# Designing a nanobody against a family C78 peptidase

Target, a eukaryotic peptidase of family C78: MQNGIDDAGALTYLNFAGWGCAYRSLQSIWSWFILNGFTDKPVPTHLDIQKCLVEIKDKEEKFIGSRQWIGSTEIGFVLDHMLGIESRYIVTNSGGEVAERARELLQHFQTVGSPVMIGGAQLAHTILGVDFDENSGECKFLVLDPHYTGSEDLKTVLSKGWCGWKPASFWHTEHFYNIVLPQTPTNVL

Starting nanobody, numbered sequentially rather than by an antibody scheme: QVQLVESGGSLVQPGGSLRLSCAASGRSLDEFSIGWFRQAPGKEREFVAAIRWSDGTTNYADSAKGRFTLSRDNTKNTVYLQMNSLKPDDTAVYYCAALVSPVGYVKASYAVYWGQGTQVTVSS

All structures and outcomes here are computed predictions, untested by experiment.

## Candidate 1

Q: In the binder's CDR3 loop, Tyr105 rests on target Ile56, Ser109 meets target Glu86, and Tyr113 grazes target Val91. Are p.Tyr105Thr, p.Ser109Glu and p.Tyr113Phe together predicted to benefit binding?

A: No, they are highly detrimental, so the starting design remains the parent. No reliable binding pose emerges. Threonine may be too short to reach Ile56, and the new glutamate may repel Glu86.

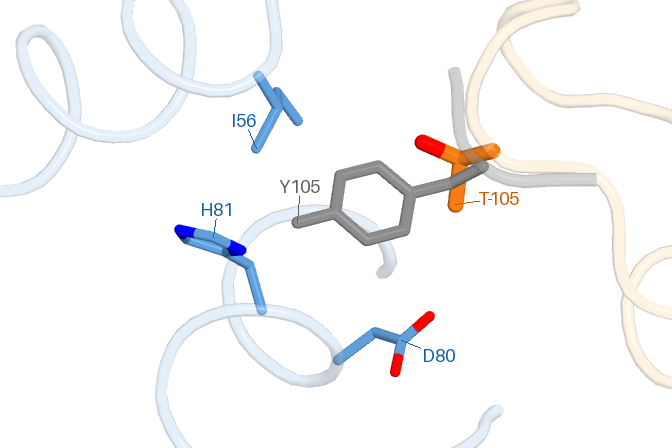
Binder p.Tyr105Thr is overlaid on the parent's pose, with the old side chain gray, the new one orange, and target Ile56, Asp80 and His81 blue. These views use one predicted model apiece and draw its polar contacts as dashes; the text goes by what most predictions agree on, which may be fewer bonds.

## Candidate 2

Q: Binder Val100 packs against target Thr73 and Tyr89, Pro102 against target Phe77, and Tyr105 against target Ile56. With p.Val100Pro, p.Pro102Ser and p.Tyr105Glu, is predicted binding better, worse or the same?

A: Far worse, and the parent stays. The complex cannot be modelled with confidence. Proline may distort CDR3, while glutamate brings charge to a hydrophobic contact.

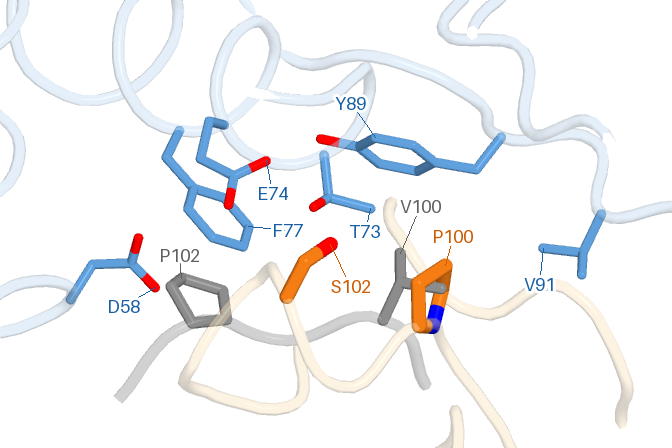
Binder p.Pro102Ser and p.Val100Pro are overlaid on the parent's pose near target Thr73, Phe77 and Tyr89.

## Candidate 3

Q: Binder Thr57, in CDR2, has no steady target contact, while Pro102 leans on target Phe77. True or false: p.Thr57Ser with p.Pro102Gly is predicted to bind less tightly than the parent.

A: False; it is predicted to bind more tightly and becomes the parent. Neither new residue touches the target consistently, so their contacts do not explain the gain. Glycine may let CDR3 settle more comfortably.

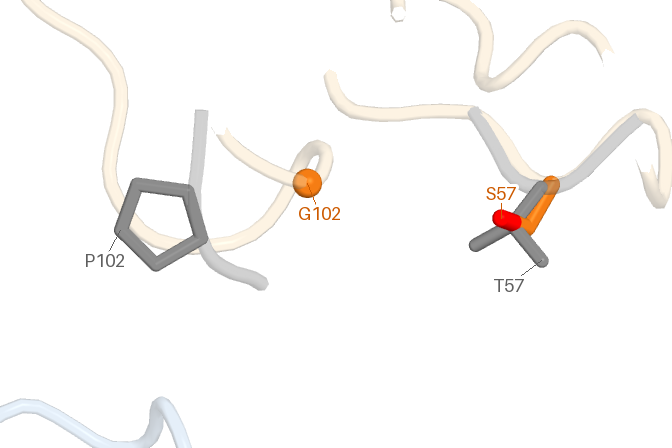
For p.Pro102Gly and p.Thr57Ser, the old binder is overlaid on the new pose, with no target residue close enough to draw.

## Candidate 4

Q: Binder Arg27, in CDR1, lies along target Val91, Thr92 and Asn93, hydrogen-bonding to Asn93 and the Val91 backbone and forming a salt bridge with Glu97. Binder Ser101 touches target Phe77. How does predicted affinity change with p.Arg27Tyr and p.Ser101Phe?

A: It falls sharply, leaving the parent in place. No dependable pose is found. A rigid aromatic ring may fit poorly at either position.

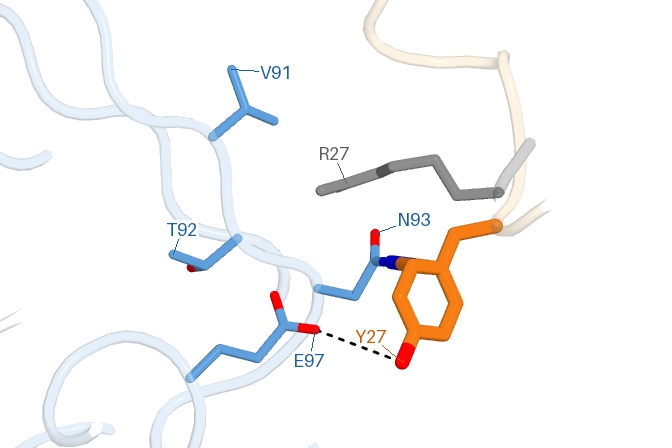
Binder p.Arg27Tyr is shown with target Val91, Thr92, Asn93 and Glu97.

## Candidate 5

Q: Binder Arg27 still holds its hydrogen bonds and salt bridge along target Val91 to Glu97, and binder Gly104 brushes target Ile56. Can p.Arg27Asn with p.Gly104Asn be expected to benefit binding?

A: Yes, greatly, and both mutations carry forward. Asn27 only skims Asn93, but Asn104 packs against target Lys57 and hydrogen-bonds to its backbone. Binder Ser28 gains a hydrogen bond to Asn93, and both Ser28 and binder Phe32 reach target Phe176. The new CDR3 anchor and rearranged CDR1 contacts plausibly outweigh the lost salt bridge.

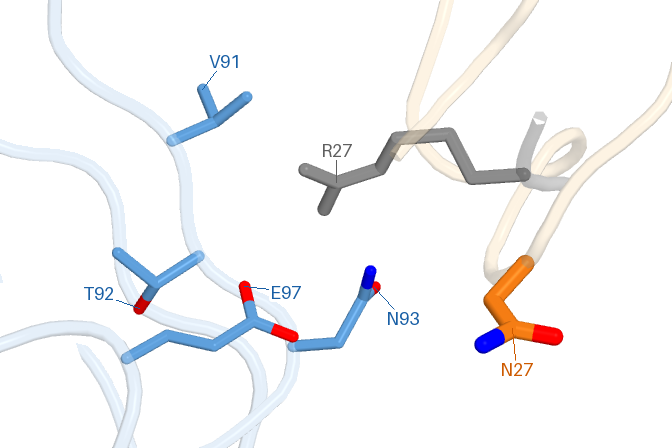
Binder p.Arg27Asn appears beside target Val91, Thr92, Asn93 and Glu97.

## Candidate 6

Q: Binder Tyr105 now packs against target Ile56, Phe77 and Asp80, hydrogen-bonding to Asp80. Binder Ser101 touches Phe77, and Tyr113 touches target Val91. Do p.Ser101Thr, p.Tyr105Trp and p.Tyr113His make predicted binding better, worse or the same?

A: Much worse, so the parent is kept. The pose becomes uncertain. Tryptophan is bulkier and lacks tyrosine's hydroxyl, which may matter, though the other mutations could contribute.

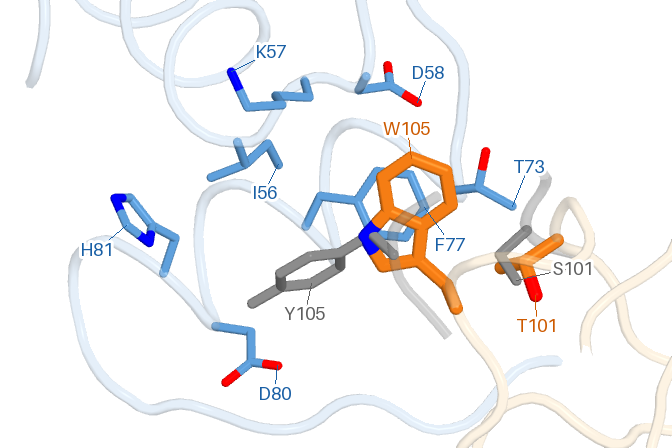
Binder p.Tyr105Trp and p.Ser101Thr are shown near target Ile56, Thr73, Phe77 and Asp80.

## Candidate 7

Q: Binder Phe32 rests on target Val91 and Phe176, while Tyr105 spans target Ile56, Phe77 and Asp80. True or false: p.Phe32Asp with p.Tyr105Met is predicted to bind less tightly.

A: True, and the parent stands. Met105 keeps Ile56 and Phe77 but loses Asp80. Asp32 makes no steady contact, binder Ser28 and Glu31 leave Phe176, and Ser28 loses its bond to target Asn93. Aspartate probably suits this hydrophobic patch poorly, and methionine cannot replace the tyrosine's hydrogen bond.

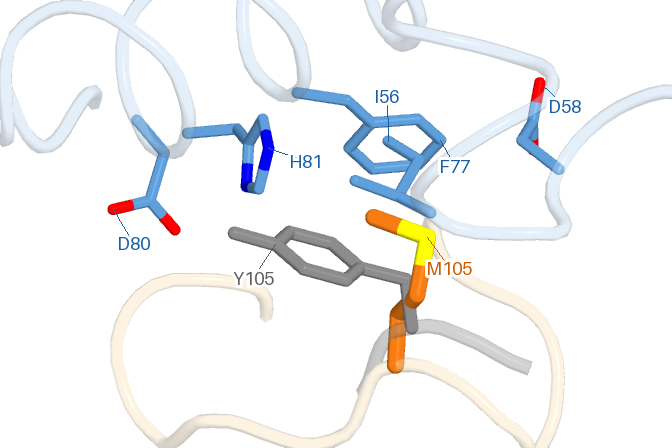
Binder p.Tyr105Met is shown with target Ile56, Phe77 and Asp80.

## Candidate 8

Q: Binder Phe32 contacts target Val91 and Phe176, Ser101 contacts target Phe77, and Tyr113 contacts Val91. What happens to predicted affinity with p.Phe32Trp, p.Ser101Val and p.Tyr113Leu?

A: It drops steeply, and the parent is retained. With no trustworthy pose, the cause is unclear, but a larger ring at 32 or branching at 101 may crowd the interface.

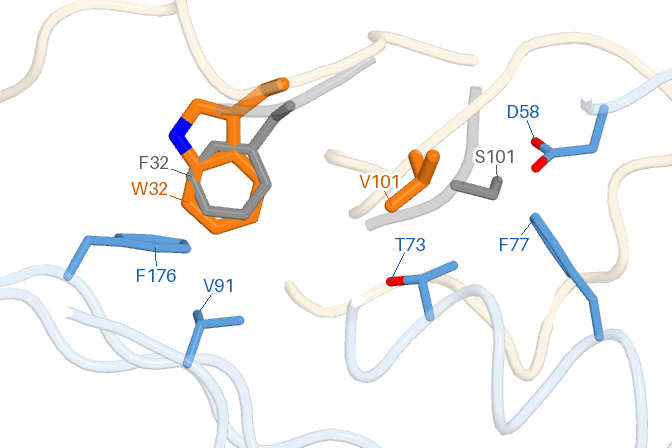
Binder p.Ser101Val and p.Phe32Trp are overlaid on the parent's pose near target Phe77, Val91 and Phe176.

## Candidate 9

Q: Binder Glu31 lies against target Phe176, and Gly102 grazes target Phe77. Binder Val100 packs against target Thr73 and Tyr89, with a hydrogen bond from its backbone to Thr73. Are p.Glu31Ala, p.Val100Pro and p.Gly102Ala predicted to be beneficial?

A: No, they are detrimental and are dropped. Ala31 and Pro100 keep their packing, Ala102 meets Phe77, and binder Tyr105 reaches target His81. However, the Thr73 bond disappears, as do the contacts of binder Ser28 with target Asn93, Phe32 with Phe176, and Ser101 with Phe77. A stiffer CDR3 may shift the binder's seating.

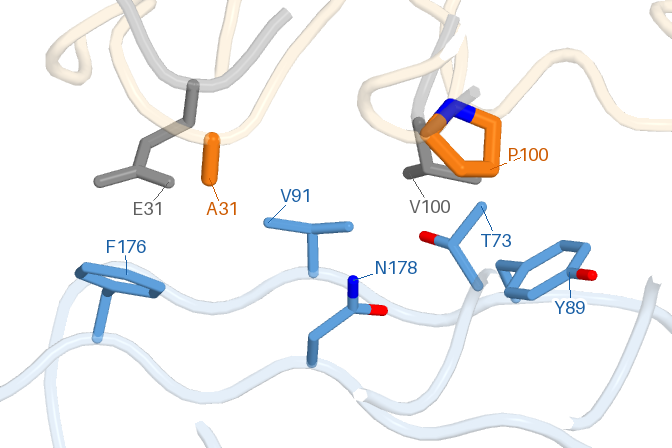
Binder p.Val100Pro and p.Glu31Ala appear with target Thr73, Tyr89 and Phe176.

## Candidate 10

Q: Binder Ser101 and Tyr105 both touch target Phe77, and Tyr105 also contacts target Ile56 and hydrogen-bonds to Asp80. Is p.Ser101Arg with p.Tyr105Trp predicted to be better, worse or the same?

A: Far worse; the parent continues. Arg101 merely brushes target Thr73, and Trp105 keeps Ile56 and Phe77 but loses Asp80. Binder Phe32 leaves target Phe176, Val112 leaves target Tyr89, and Val100 loses its bond to Thr73. The larger ring may displace the loop.

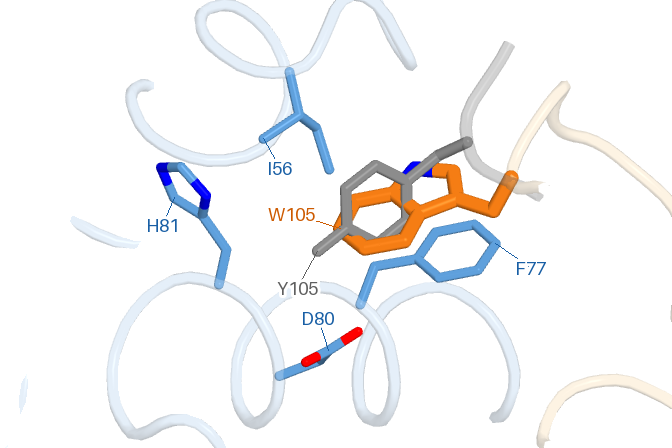
Binder p.Tyr105Trp is shown with target Ile56, Phe77, Asp80 and His81.

## Candidate 11

Q: Binder Val100 sits on target Thr73 and Tyr89, Tyr105 on Ile56, Phe77 and Asp80, and Val112 on Tyr89 and Val91. True or false: p.Val100Trp, p.Tyr105Lys and p.Val112Lys together weaken predicted binding.

A: True, severely, so the parent holds. No convincing pose forms. Tryptophan may overfill its site, while the lysines put charge on largely hydrophobic surfaces.

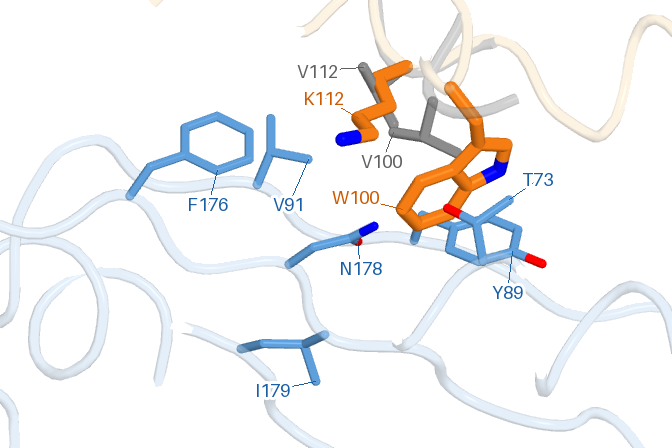
Binder p.Val100Trp and p.Val112Lys are overlaid on the parent's pose near target Thr73, Tyr89 and Val91.

## Candidate 12

Q: Binder Tyr110 packs against target Phe77 and Tyr89 and hydrogen-bonds to Asp80, while Val112 covers target Tyr89 and Val91. How does predicted affinity respond to p.Tyr110Trp and p.Val112Leu?

A: It falls heavily, and the parent is unchanged. Both residues keep their partners, though Trp110 only packs against Asp80. Binder Tyr105 gains packing and a hydrogen bond at target His81, but Phe32 loses target Phe176, Ser101 loses Phe77, and Val100 loses its bond to target Thr73. The extra bulk may lever the binder out of position.

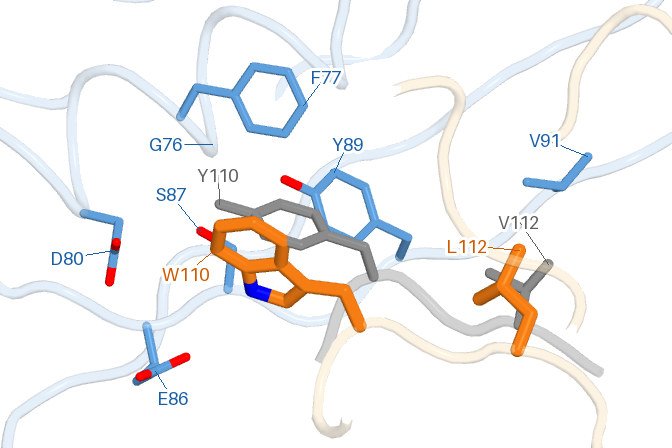
Binder p.Tyr110Trp and p.Val112Leu appear with target Phe77, Asp80, Tyr89 and Val91.

## Candidate 13

Q: Binder Val100 contacts target Thr73 and Tyr89, and Ser101 contacts target Phe77. Binder Tyr110 touches Phe77 and Tyr89 and hydrogen-bonds to target Asp80. Can p.Val100Ile, p.Ser101Lys and p.Tyr110Phe be expected to help binding?

A: Yes, substantially, making this the new parent. Ile100 loses the backbone bond to Thr73 but extends its packing to Phe77. Phe110 packs against Phe77, Asp80 and Tyr89, while Lys101 just grazes Thr73.

Elsewhere, binder Glu31 hydrogen-bonds to target Asn178, Lys107 packs against Asp80, and Ser109 meets target Glu86. Binder Ser28 and Phe32 release target Phe176, and Ser28 loses its bond to Asn93. A snugger hydrophobic fit may explain the gain, though no mutation can be credited alone.

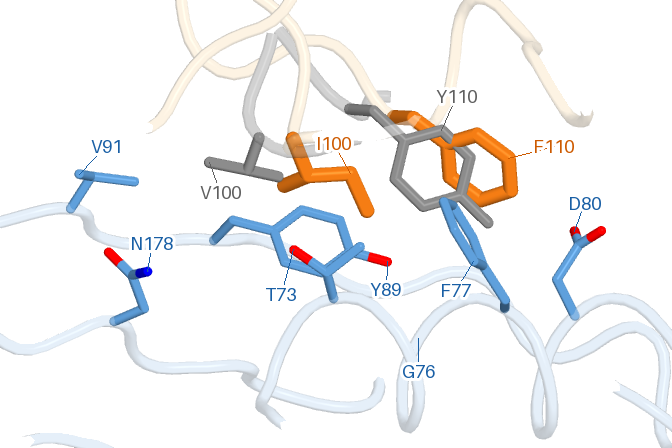
Binder p.Tyr110Phe and p.Val100Ile are shown with target Thr73, Phe77, Asp80 and Tyr89.

## Candidate 14

Q: Binder Ser28 skims target Asn93, and Ser109 rests against target Glu86. With p.Ser28Pro and p.Ser109Gly, is predicted binding better, worse or the same?

A: About the same, so the parent stays. Pro28 still skims Asn93, while Gly109 trades Glu86 for faint contact with target Ser87 and Tyr89. Both serines probably contribute little.

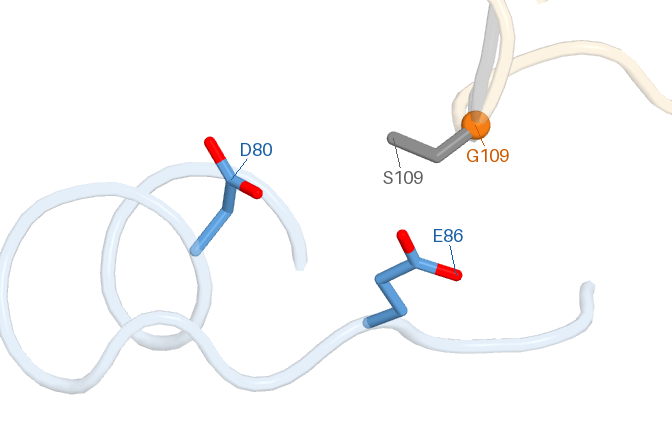
Binder p.Ser109Gly appears near target Asp80 and Glu86.

## Candidate 15

Q: Binder Tyr105 and Phe110 both contact target Phe77 and Asp80, with Tyr105 also reaching Ile56 and Phe110 reaching Tyr89. True or false: p.Tyr105Ser with p.Phe110Met is predicted to bind less tightly.

A: True, by a wide margin, and the parent remains. No credible pose is obtained. Removing both rings probably strips away much of the packing around Phe77.

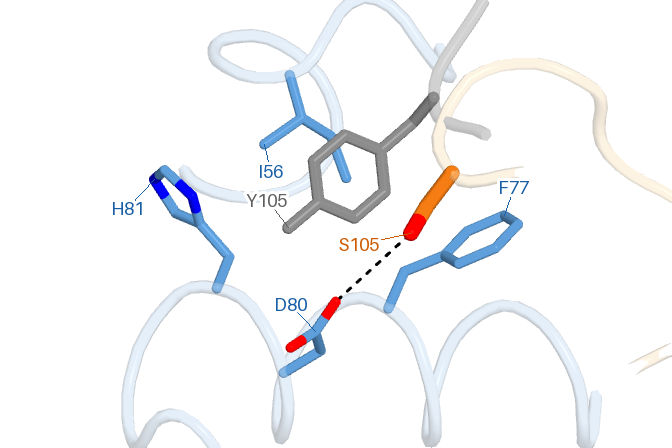
Binder p.Tyr105Ser is shown with target Ile56, Phe77, Asp80 and His81.

## Candidate 16

Q: Binder Ser28 and Gly102 lightly touch target Asn93 and Phe77, respectively, and Val112 packs against target Val91. Describe the predicted affinity after p.Ser28Gly, p.Gly102Gln and p.Val112Asn.

A: It falls markedly, so these mutations are discarded. The pose is unresolved. Glutamine may crowd the loop, and polar asparagine is probably a poor partner for Val91.

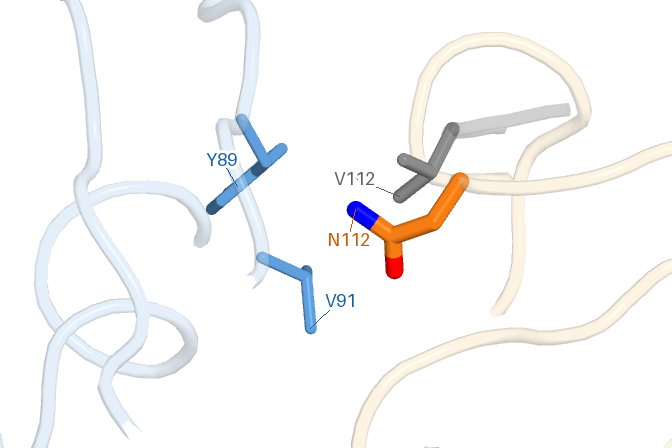
Binder p.Val112Asn appears beside target Tyr89 and Val91.

## Candidate 17

Q: Binder Phe32 packs against target Val91, and Gly102 brushes target Phe77. Are p.Phe32Met and p.Gly102Asp predicted to benefit binding?

A: No, they are strongly detrimental, and the parent is kept. Met32 hardly reaches Val91, and binder Glu31 loses its bond to target Asn178. Asp102 touches Phe77 but sits close to target Asp58, so repulsion probably compounds the weaker packing.

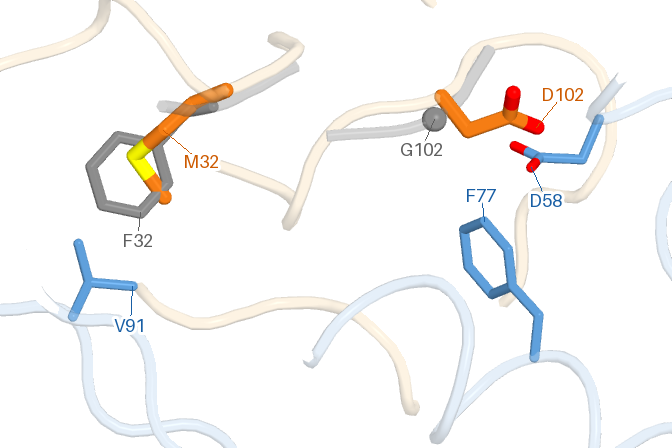
Binder p.Gly102Asp and p.Phe32Met are shown with target Asp58, Phe77 and Val91.

## What the target wants

Candidate 13 is the best design, with a confidently modelled interface and far better predicted binding than the start. It carries p.Arg27Asn, p.Thr57Ser, p.Val100Ile, p.Ser101Lys, p.Pro102Gly, p.Gly104Asn and p.Tyr110Phe.

Final sequence: QVQLVESGGSLVQPGGSLRLSCAASGNSLDEFSIGWFRQAPGKEREFVAAIRWSDGSTNYADSAKGRFTLSRDNTKNTVYLQMNSLKPDDTAVYYCAALIKGVNYVKASFAVYWGQGTQVTVSS

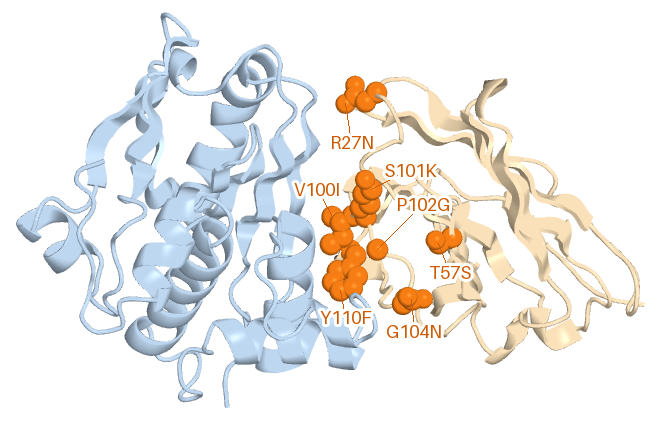
The final complex shows the target in pale blue, the binder in pale orange, and side chains that differ from the start as orange spheres.

Because mutations came in groups, the preferences at individual positions are inferences. The predictions favor a closely fitted hydrophobic CDR3 across the target's helical Thr73 and Phe77 and its strand residues Tyr89 and Val91. That means a branched aliphatic Ile100, an aromatic Phe110 and a compact Val112, supported by Phe32 from CDR1. Binder Tyr105 supplies a ring for target Ile56 and Phe77 and a hydroxyl for Asp80, and every candidate replacing it fares worse.

Around this core, the predictions favor binder Lys107 in a salt bridge with target Asp80, Asn104 bonded to the target Lys57 backbone, and Glu31 against target Phe176 and Asn178. Glycine suits binder position 102, while 28 and 109 appear more tolerant.

They disfavor tryptophan at binder positions 32, 100, 105 and 110, proline at 100, polar or charged residues facing target Val91, and negative charge near target Asp58 or, less certainly, Glu86.